# Designing a minibinder for SsrA-binding protein

The target is SsrA-binding protein from Spirochaetia.

Target sequence: MKKPTPTLENKRARRNYEVLETLEAGIALQGTEVKSLREGGGDLLDSYATIQGDELFLLNLRIQPYRNATHFNHEETRTRKLLVHRKEIDKLTSKIREKKLTAVPLKLYFNDRGKVKILLGICRGKQKADKRQDEKKKEADREMARALRDANR

Starting binder sequence: PADVTAEELRSRFDALDAVKDKAEAKRILAELLDLAKQLVAEGRADSNQRAYFQMSYDQSSYSLNQ

Predicted starting complex, target first:
Amino acid sequence: MKKPTPTLENKRARRNYEVLETLEAGIALQGTEVKSLREGGGDLLDSYATIQGDELFLLNLRIQPYRNATHFNHEETRTRKLLVHRKEIDKLTSKIREKKLTAVPLKLYFNDRGKVKILLGICRGKQKADKRQDEKKKEADREMARALRDANR
Amino acid sequence: PADVTAEELRSRFDALDAVKDKAEAKRILAELLDLAKQLVAEGRADSNQRAYFQMSYDQSSYSLNQ
């Protein structure tokens, strides 16, 4: 019996943002994260994408622990790398930093090969960043610094 | 010889997603991994391209071996 793979929608983003364009991205995941997503353990609420050092990252994506893991499980909201073409990173950098647009995930899904994809929305916010978003960004920036140290090992 | 560019190799990884026959897809995936290793060894893939090859291989391999 074939199990359907879940699709996650970001309903908050669709209510709060004007979506100007979209971009499909890959995402670097640990094996436990892929398994958890296949069981519907993902949540796009409060997640957003940012550029650091010519790389694209997704922050605040929550992936529930994989319940059948024996020794290793992932951190639920660790920072994850999004994978797009180099020219797309250059265009995103301009749009985010110069045009003050926000990059948010609209949808997470599995393609026909079973690869996880993020439909990223490049958006103009109807609500400017408020203090709650700024506080979450500060926490995510600390996580980013931690993740970069770990990647350098 | 690695006569493909990193962008061509990325396109080949993406085209693999449409291959329906699992045995053929596995054979192609093995070939693409070898090309990716060769490009990396020759210094012809930047960090974003290397991460893309690794992600594409890992997630395709997982799916094809289910």
């Amino acid at each position: 019996m074939k199990k359907p793979t879940p699709t996650l929608e970001n309903k908050r983003a669709r209510r709060n943002y004007e979506v100007l364009e979209t971009l499909e991205a890959g995402i670097a995941l640990q094996g436990t994260e892929v398994k958890s997503l296949r069981e519907g353990g993902g949540d796009l609420l409060d997640s957003y994408a940012t550029i650091q050092g010519d790389e694209l990252f997704l922050l605040n994506l929550r992936i529930q622990p994989y319940r059948n893991a024996t020794h290793f499980n992932h951190e639920e909201t660790r920072t994850r790398k999004l994978l797009v073409h180099r020219k797309e990173i250059d265009k995103l950098t301009s749009k985010i930093r110069e045009k003050k647009l926000t990059a948010v995930p609209l949808k997470l899904y599995f393609n026909d090969r079973g690869k996880v994809k993020i439909l990223l929305g490049i958006c103009r916010g109807k609500q400017k960043a408020d203090k709650r978003q700024d506080e979450k960004k500060k926490e995510a920036d600390r996580e980013m610094a931690r993740a970069l140290r770990d990647a350098n090992r | 010889p690695a006569d493909v560019t990193a962008e061509e190799l990325r396109s080949r990884f993406d085209a693999l997603d449409a291959v329906k026959d699992k045995a053929e897809a596995k054979r192609i995936l093995a070939e693409l991994l070898d090309l990716a290793k060769q490009l990396v060894a020759e210094g012809r893939a930047d960090s974003n391209q290397r991460a893309y090859f690794q992600m594409s291989y890992d997630q395709s391999s997982y799916s094809l071996n289910q």

All structures and outcomes here are computational predictions, not measurements.

## Variant 1: V19W and A25E

Our calculations indicate that V19W with A25E strongly disfavors complex formation. In the starting design, the binder's loop residue Val19 hydrogen-bonds through its backbone to target Arg113, which Ala25 in helix 2 only grazes. The variant cannot be placed reliably on the target. Added bulk or charge may disturb this corner, but the two effects cannot be separated.

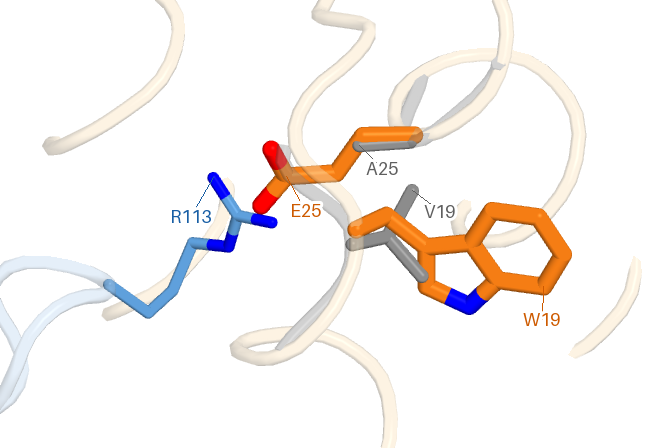
V19W and A25E near target Arg113, laid onto the earlier pose, with old side chains gray, new ones orange and target residues blue. These views use one predicted model apiece and draw its polar contacts as dashes; the text counts only contacts that most of the models share.

## Variant 2: L16I and S63P

Carrying L16I and S63P, the predicted complex appears far less stable than the running best, still the starting design. The backbone of binder Leu16 (helix 1) hydrogen-bonds to target Arg113, while binder Ser63 (helix 3) bonds to that arginine's backbone. No dependable pose emerges after the change. Proline lacks a hydroxyl and disrupts helices, making it a plausible culprit, though isoleucine may contribute.

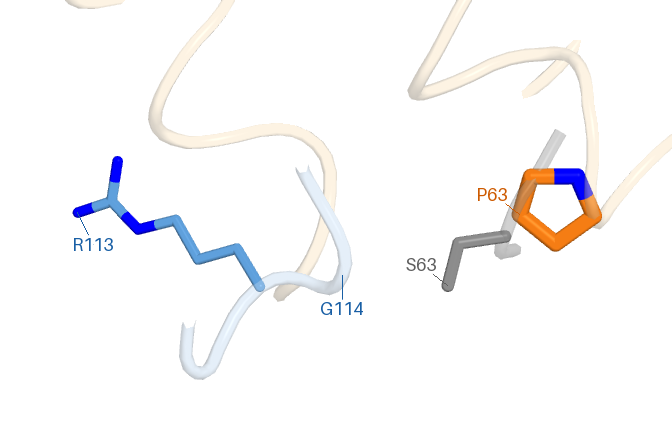
S63P beside target Arg113 and Gly114.

## Variant 3: S60K and S63F

S60K with S63F is predicted to weaken binding greatly. Both serines lie in binder helix 3 and touch target Arg113, and with them replaced the binding mode becomes uncertain. Lysine could be repelled by the target's positive charges, and phenylalanine may be too large.

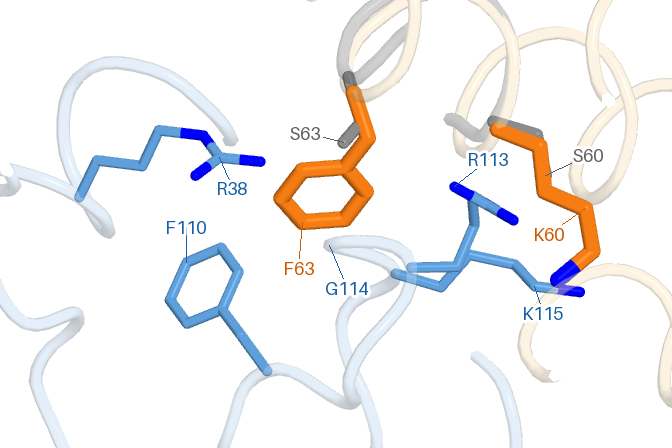
S60K and S63F, laid onto the earlier pose, near target Arg38, Phe110, Arg113, Gly114 and Lys115.

## Variant 4: S60T

In terms of predicted binding, S60T is an improvement over the running best. Binder Thr60 rests against target Arg113 as serine did, while binder Leu64 loses its contact with that residue. Threonine keeps the hydroxyl and adds a methyl group that may fill space better, though the contacts show no clear cause. S60T is carried forward.

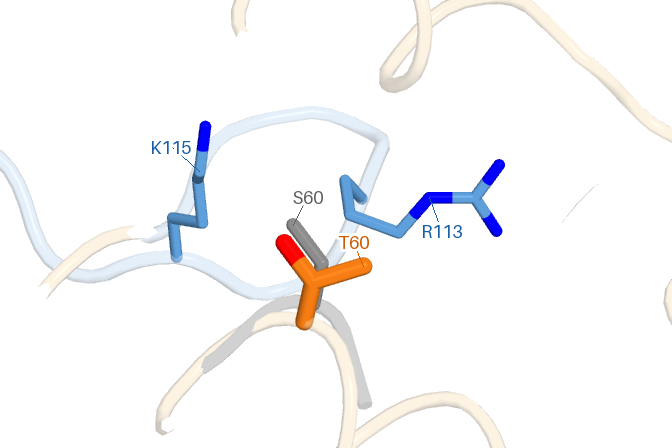
S60T beside target Arg113 and Lys115.

## Variant 5: R10E and A51D

In the models, R10E with A51D appears to boost binding. In binder helix 1, Glu10 keeps arginine's contact with target His85 but hydrogen-bonds to the backbone of target Arg86 instead of Val84. In helix 3, Ala51 simply touched target Lys81, whereas Asp51 forms a salt bridge with it and also reaches target Leu83.

Elsewhere, binder Asp14 gains a hydrogen bond to target His85, and binder Gln49 and Tyr52 gain contacts with target Arg86 and Leu83, respectively. Binder Ser56 loses its bond to target Lys115. Both substitutions make the binder more negative, which probably suits this basic surface. They are kept together, their separate contributions unknown.

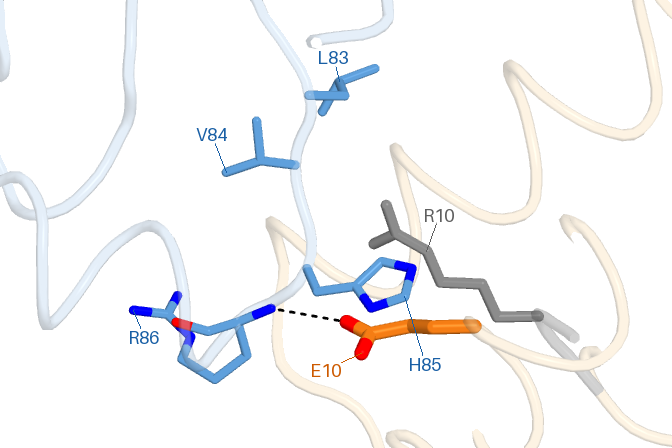
R10E beside target Leu83, Val84, His85 and Arg86.

## Variant 6: D51E and L64Q

At a glance, D51E with L64Q seems to hurt predicted binding badly. Binder Glu51 keeps the salt bridge to target Lys81 and the contact with Leu83. Near the end of helix 3, Gln64 only skims target Arg113, as leucine did. These unchanged contacts do not explain the loss.

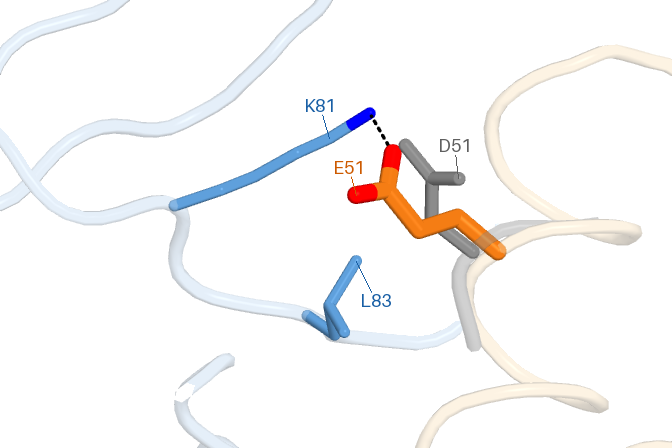
D51E beside target Lys81 and Leu83.

## Variant 7: N48H

Our calculations indicate that N48H disfavors complex formation. Asn48, early in binder helix 3, hydrogen-bonds to the backbone of target Val84 and touches target Ile89. Histidine keeps both interactions and also reaches target Leu83, while binder Glu7 gains a salt bridge to target Lys87. More contacts evidently need not mean a better design, and the substitution is dropped.

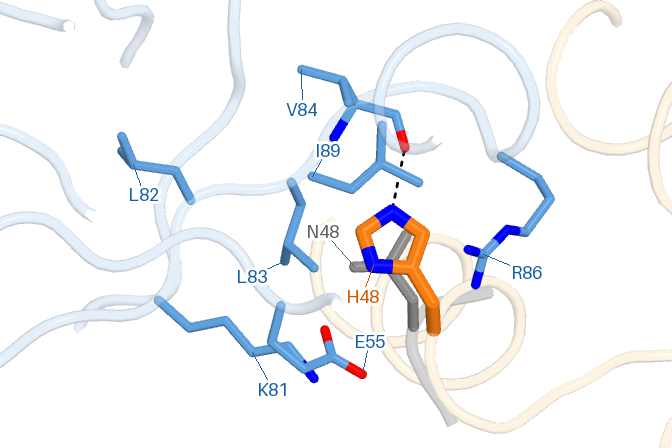
N48H among target Glu55, Lys81, Leu83, Val84, Arg86 and Ile89.

## Variant 8: D17M

With D17M, the modelled complex appears much less stable than the running best. Asp17 in binder helix 1 hydrogen-bonds to target Asn111, lies against Arg113 and Lys115, and forms a salt bridge with the latter. Methionine interacts only with Arg113, by contact and through a backbone hydrogen bond. Losing the carboxylate's polar partners is the likely cost.

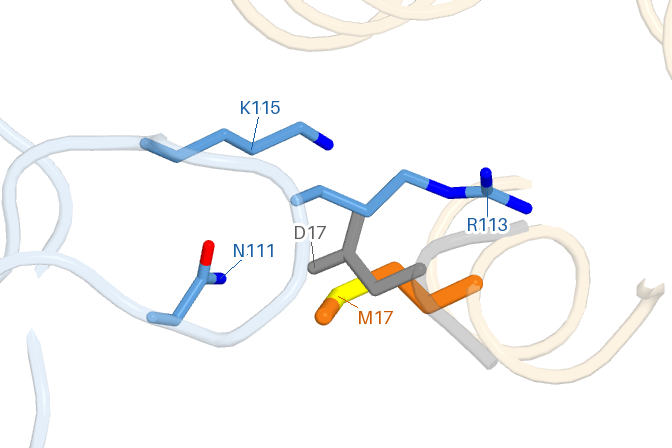
D17M beside target Asn111, Arg113 and Lys115.

## Variant 9: E10Y and L16Y

E10Y with L16Y is expected to weaken binding sharply. Binder Tyr10 still touches target His85 but lacks the bond to Arg86's backbone, and binder Tyr16 loses the hold on target Arg113. Binder Asp14 also releases target His85, and Asp17 releases Asn111 and Arg113. Helix 3 gains interactions, from Asn48 to target Asp54 and Lys81 and from Gln59 to target Val116, but these apparently cannot offset the loosening of helix 1.

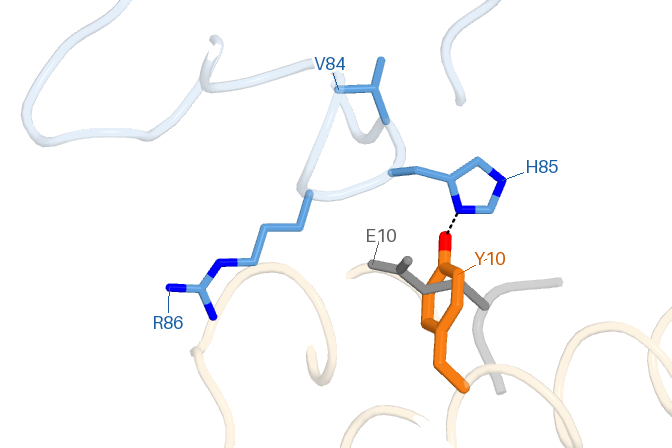
E10Y beside target Val84, His85 and Arg86.

## Variant 10: Q49V

For computed binding, Q49V is a large step backward from the running best. Gln49 in binder helix 3 lies against target Arg86, and with valine there the prediction finds no convincing arrangement. A short, branched, nonpolar side chain may suit both the helix and the neighboring arginine poorly.

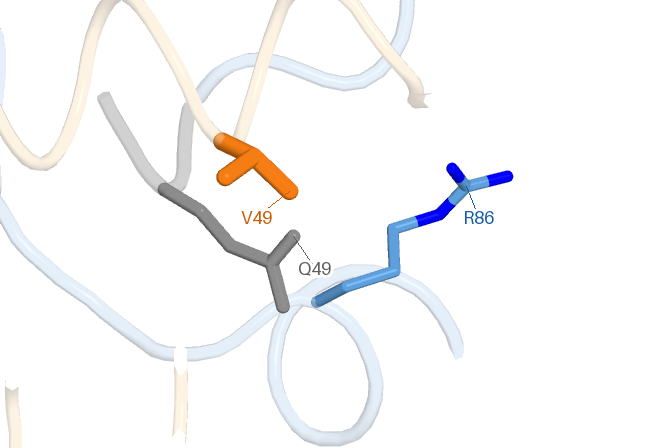
Q49V beside target Arg86.

## Variant 11: N48H and M55K

According to the predictions, N48H with M55K appears to boost binding. Binder His48 keeps asparagine's interactions with the target's Val84 backbone and Ile89. It adds a hydrogen bond to target Glu55 and lies against Glu55, Val84 and Arg86. Farther along helix 3, binder Lys55 retains methionine's contact with target Leu83 and trades Gly26 for Ala28; lysine's long carbon chain can make such nonpolar contacts.

Binder Glu7 gains a salt bridge to target Lys87, and Thr60 a hydrogen bond to target Lys115. Binder Asp51 loses its snug fit against target Lys81 and Leu83, though not its salt bridge, and Gln59 loses a bond to target Val116's backbone.

Because N48H alone was unfavorable, M55K makes the difference when histidine is present, perhaps by letting it seat differently. M55K is never tried alone. Both are carried forward.

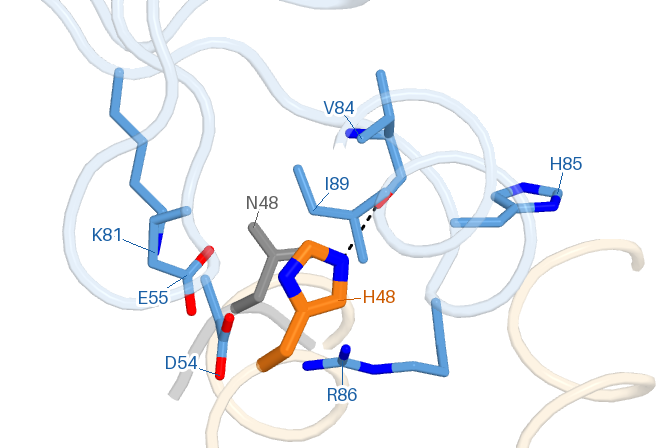
N48H among target Glu55, Lys81, Val84, His85, Arg86 and Ile89.

## Variant 12: S63A and L64R

On a first look, S63A with L64R seems very harmful to modelled binding. Binder Ser63 touches target Arg113 and bonds to its backbone, whereas Leu64 hardly reaches it. The variant has no trustworthy pose. Either the missing hydroxyl or a new positive charge near the target's arginine could be responsible.

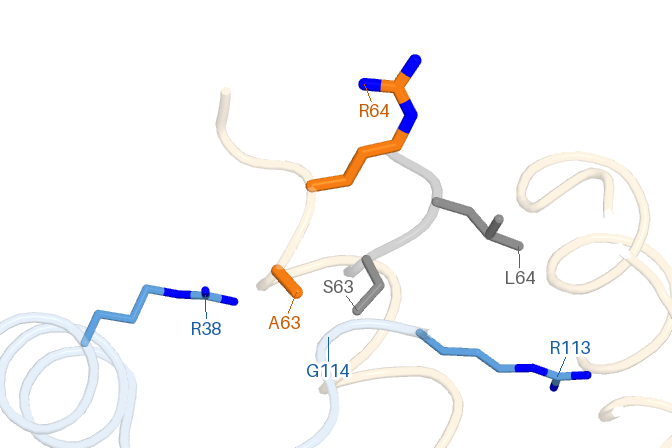
S63A and L64R near target Arg38, Arg113 and Gly114.

## Variant 13: E7Y and K55S

The calculations indicate that E7Y with K55S heavily disfavors complex formation. In binder helix 1, Tyr7 touches target Arg86 and Lys87 but cannot keep glutamate's salt bridge to Lys87. Binder Ser55 scarcely reaches target Ala28 and Leu83. Binder His48 shifts toward target Leu83 and away from Glu55, Val84 and Arg86, although Asp51 regains contact with target Lys81 and Gln59 its bond to Val116. Lost charge pairing and a shortened side chain could both matter.

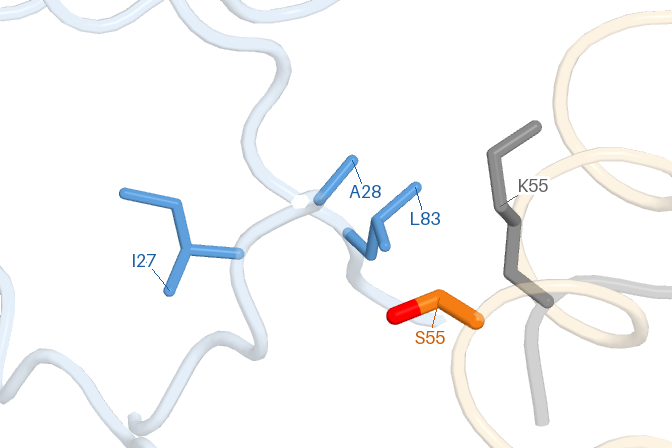
K55S beside target Ile27, Ala28 and Leu83.

## Variant 14: S11A and S63A

Carrying S11A and S63A, the predicted complex appears about as stable as the running best. Position 11 in binder helix 1 only brushes target His85, before and after. Binder Ala63 loses the hydrogen bond but still touches target Arg113, now joined by Leu64. The hydroxyl therefore looks dispensable, which casts suspicion on L64R in variant 12. Neither substitution is kept.

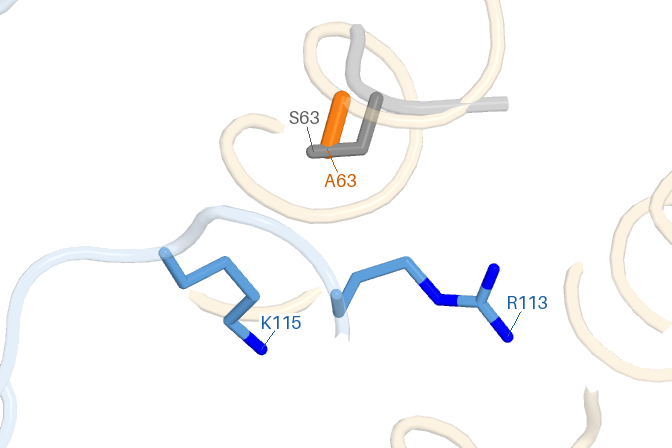
S63A beside target Arg113 and Lys115.

## Variant 15: E7L and S63P

E7L with S63P is computed to weaken binding substantially. Binder Leu7 gives up the salt bridge to target Lys87, and Pro63 the interactions with target Arg113; neither holds any lasting contact. Since alanine seems tolerated at position 63, any harm from proline probably comes from distorting the helix, though E7L may share the blame.

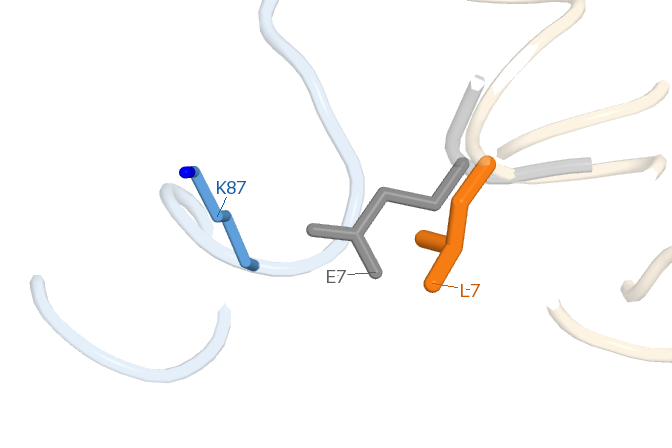
E7L beside target Lys87.

## Variant 16: D17E and Q59V

In terms of expected binding, D17E with Q59V is a step backward. Binder Glu17 preserves the bond to target Asn111 and the salt bridge to Lys115 but leaves Arg113, as does binder Ser63's close contact. In helix 3, Val59 still touches target Lys115 but cannot make glutamine's hydrogen bond to target Ile27's backbone.

Binder Glu10 gains a backbone bond to target His85, but like charges also draw close: binder Asp51 to target Glu55, and binder Lys55 to target Lys81. Repulsion and lost interactions may both contribute.

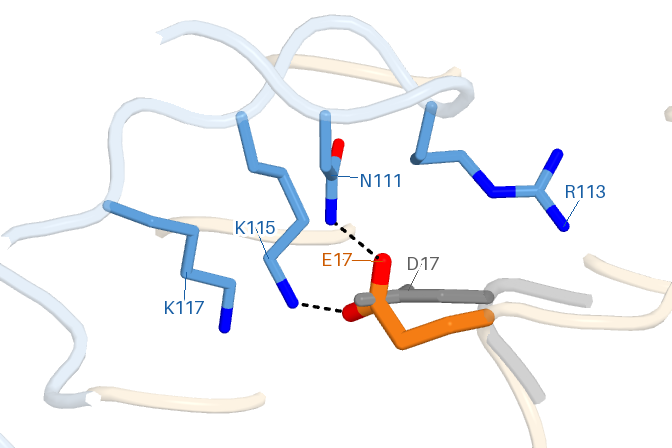
D17E beside target Asn111, Arg113, Lys115 and Lys117.

## Variant 17: E10R

In the models, E10R appears to compromise binding severely. Binder Glu10 touches target His85 and bonds to Arg86's backbone, and restoring arginine leaves the pose unresolved. The starting design accommodated arginine, so context matters: the revised interface may now rely on a negative charge near this basic stretch.

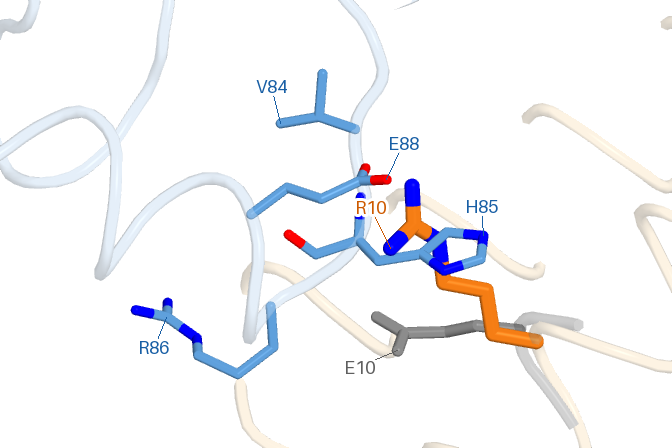
E10R, laid onto the earlier pose, near target Val84, His85, Arg86 and Glu88.

## Variant 18: E10Y and D17Y

In brief, E10Y with D17Y seems to hurt predicted binding greatly. The pair removes the binder carboxylates that engage the target's Arg86 backbone and its Asn111 and Lys115, and no reliable complex results. Bulky neutral rings probably cannot replace those interactions, consistent with variants 8 and 9.

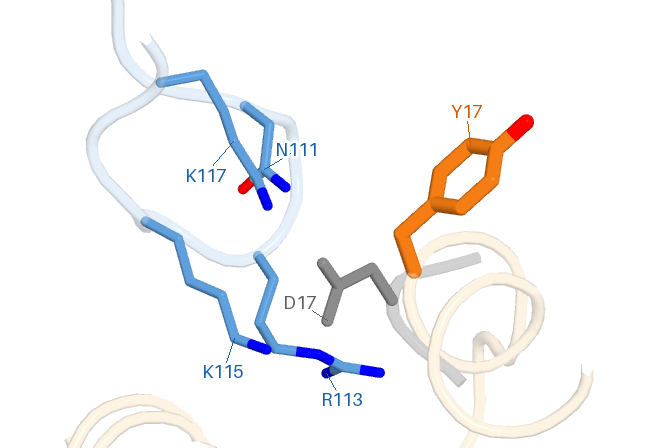
D17Y, laid onto the earlier pose, near target Asn111, Arg113, Lys115 and Lys117.

## The final design

The overall best is variant 11, which carries R10E, N48H, A51D, M55K and S60T. It is predicted to bind far better than the starting design, with a confidently modelled interface.

Final binder sequence: PADVTAEELESRFDALDAVKDKAEAKRILAELLDLAKQLVAEGRADSHQRDYFQKSYDQTSYSLNQ

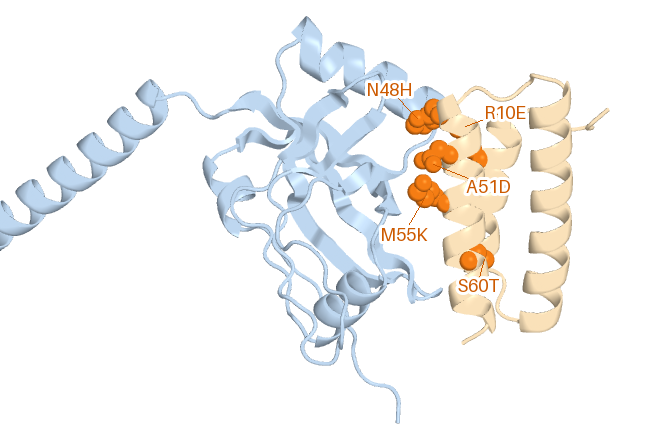
The whole final complex, with the target pale blue, the binder pale orange and side chains that differ from the start as orange spheres.

## What this target wants from a binder

The predictions favor acidic residues facing the target's basic surface. In binder helix 1, Asp17 engages target Asn111, Arg113 and Lys115, Glu10 meets His85 and the Arg86 backbone, Asp14 bonds to His85, and Glu7 pairs with Lys87. Binder Asp46 and Asp51 add salt bridges to target Arg86 and Lys81. Single substitutions support the acids at positions 10 and 17 most directly.

In helix 3, the models favor His48, near target Glu55 and Val84, in combination with a long Lys55 reaching target Ala28 and Leu83. Binder Tyr52 covers target Leu83 through His85. Polar side chains suit the rest: Gln49 against target Arg86, Gln59 at the Ile27 backbone and Thr60 at Lys115. Around target Arg113, the predictions favor preserving the backbone bonds from binder Leu16 and Val19 and keeping position 63 small, as serine or alanine.

They disfavor removing the helix 1 acids and placing valine at position 49. Less certainly, because these changes come in pairs, they also disfavor proline in helix 3 and bulky or positive side chains beside target Arg113.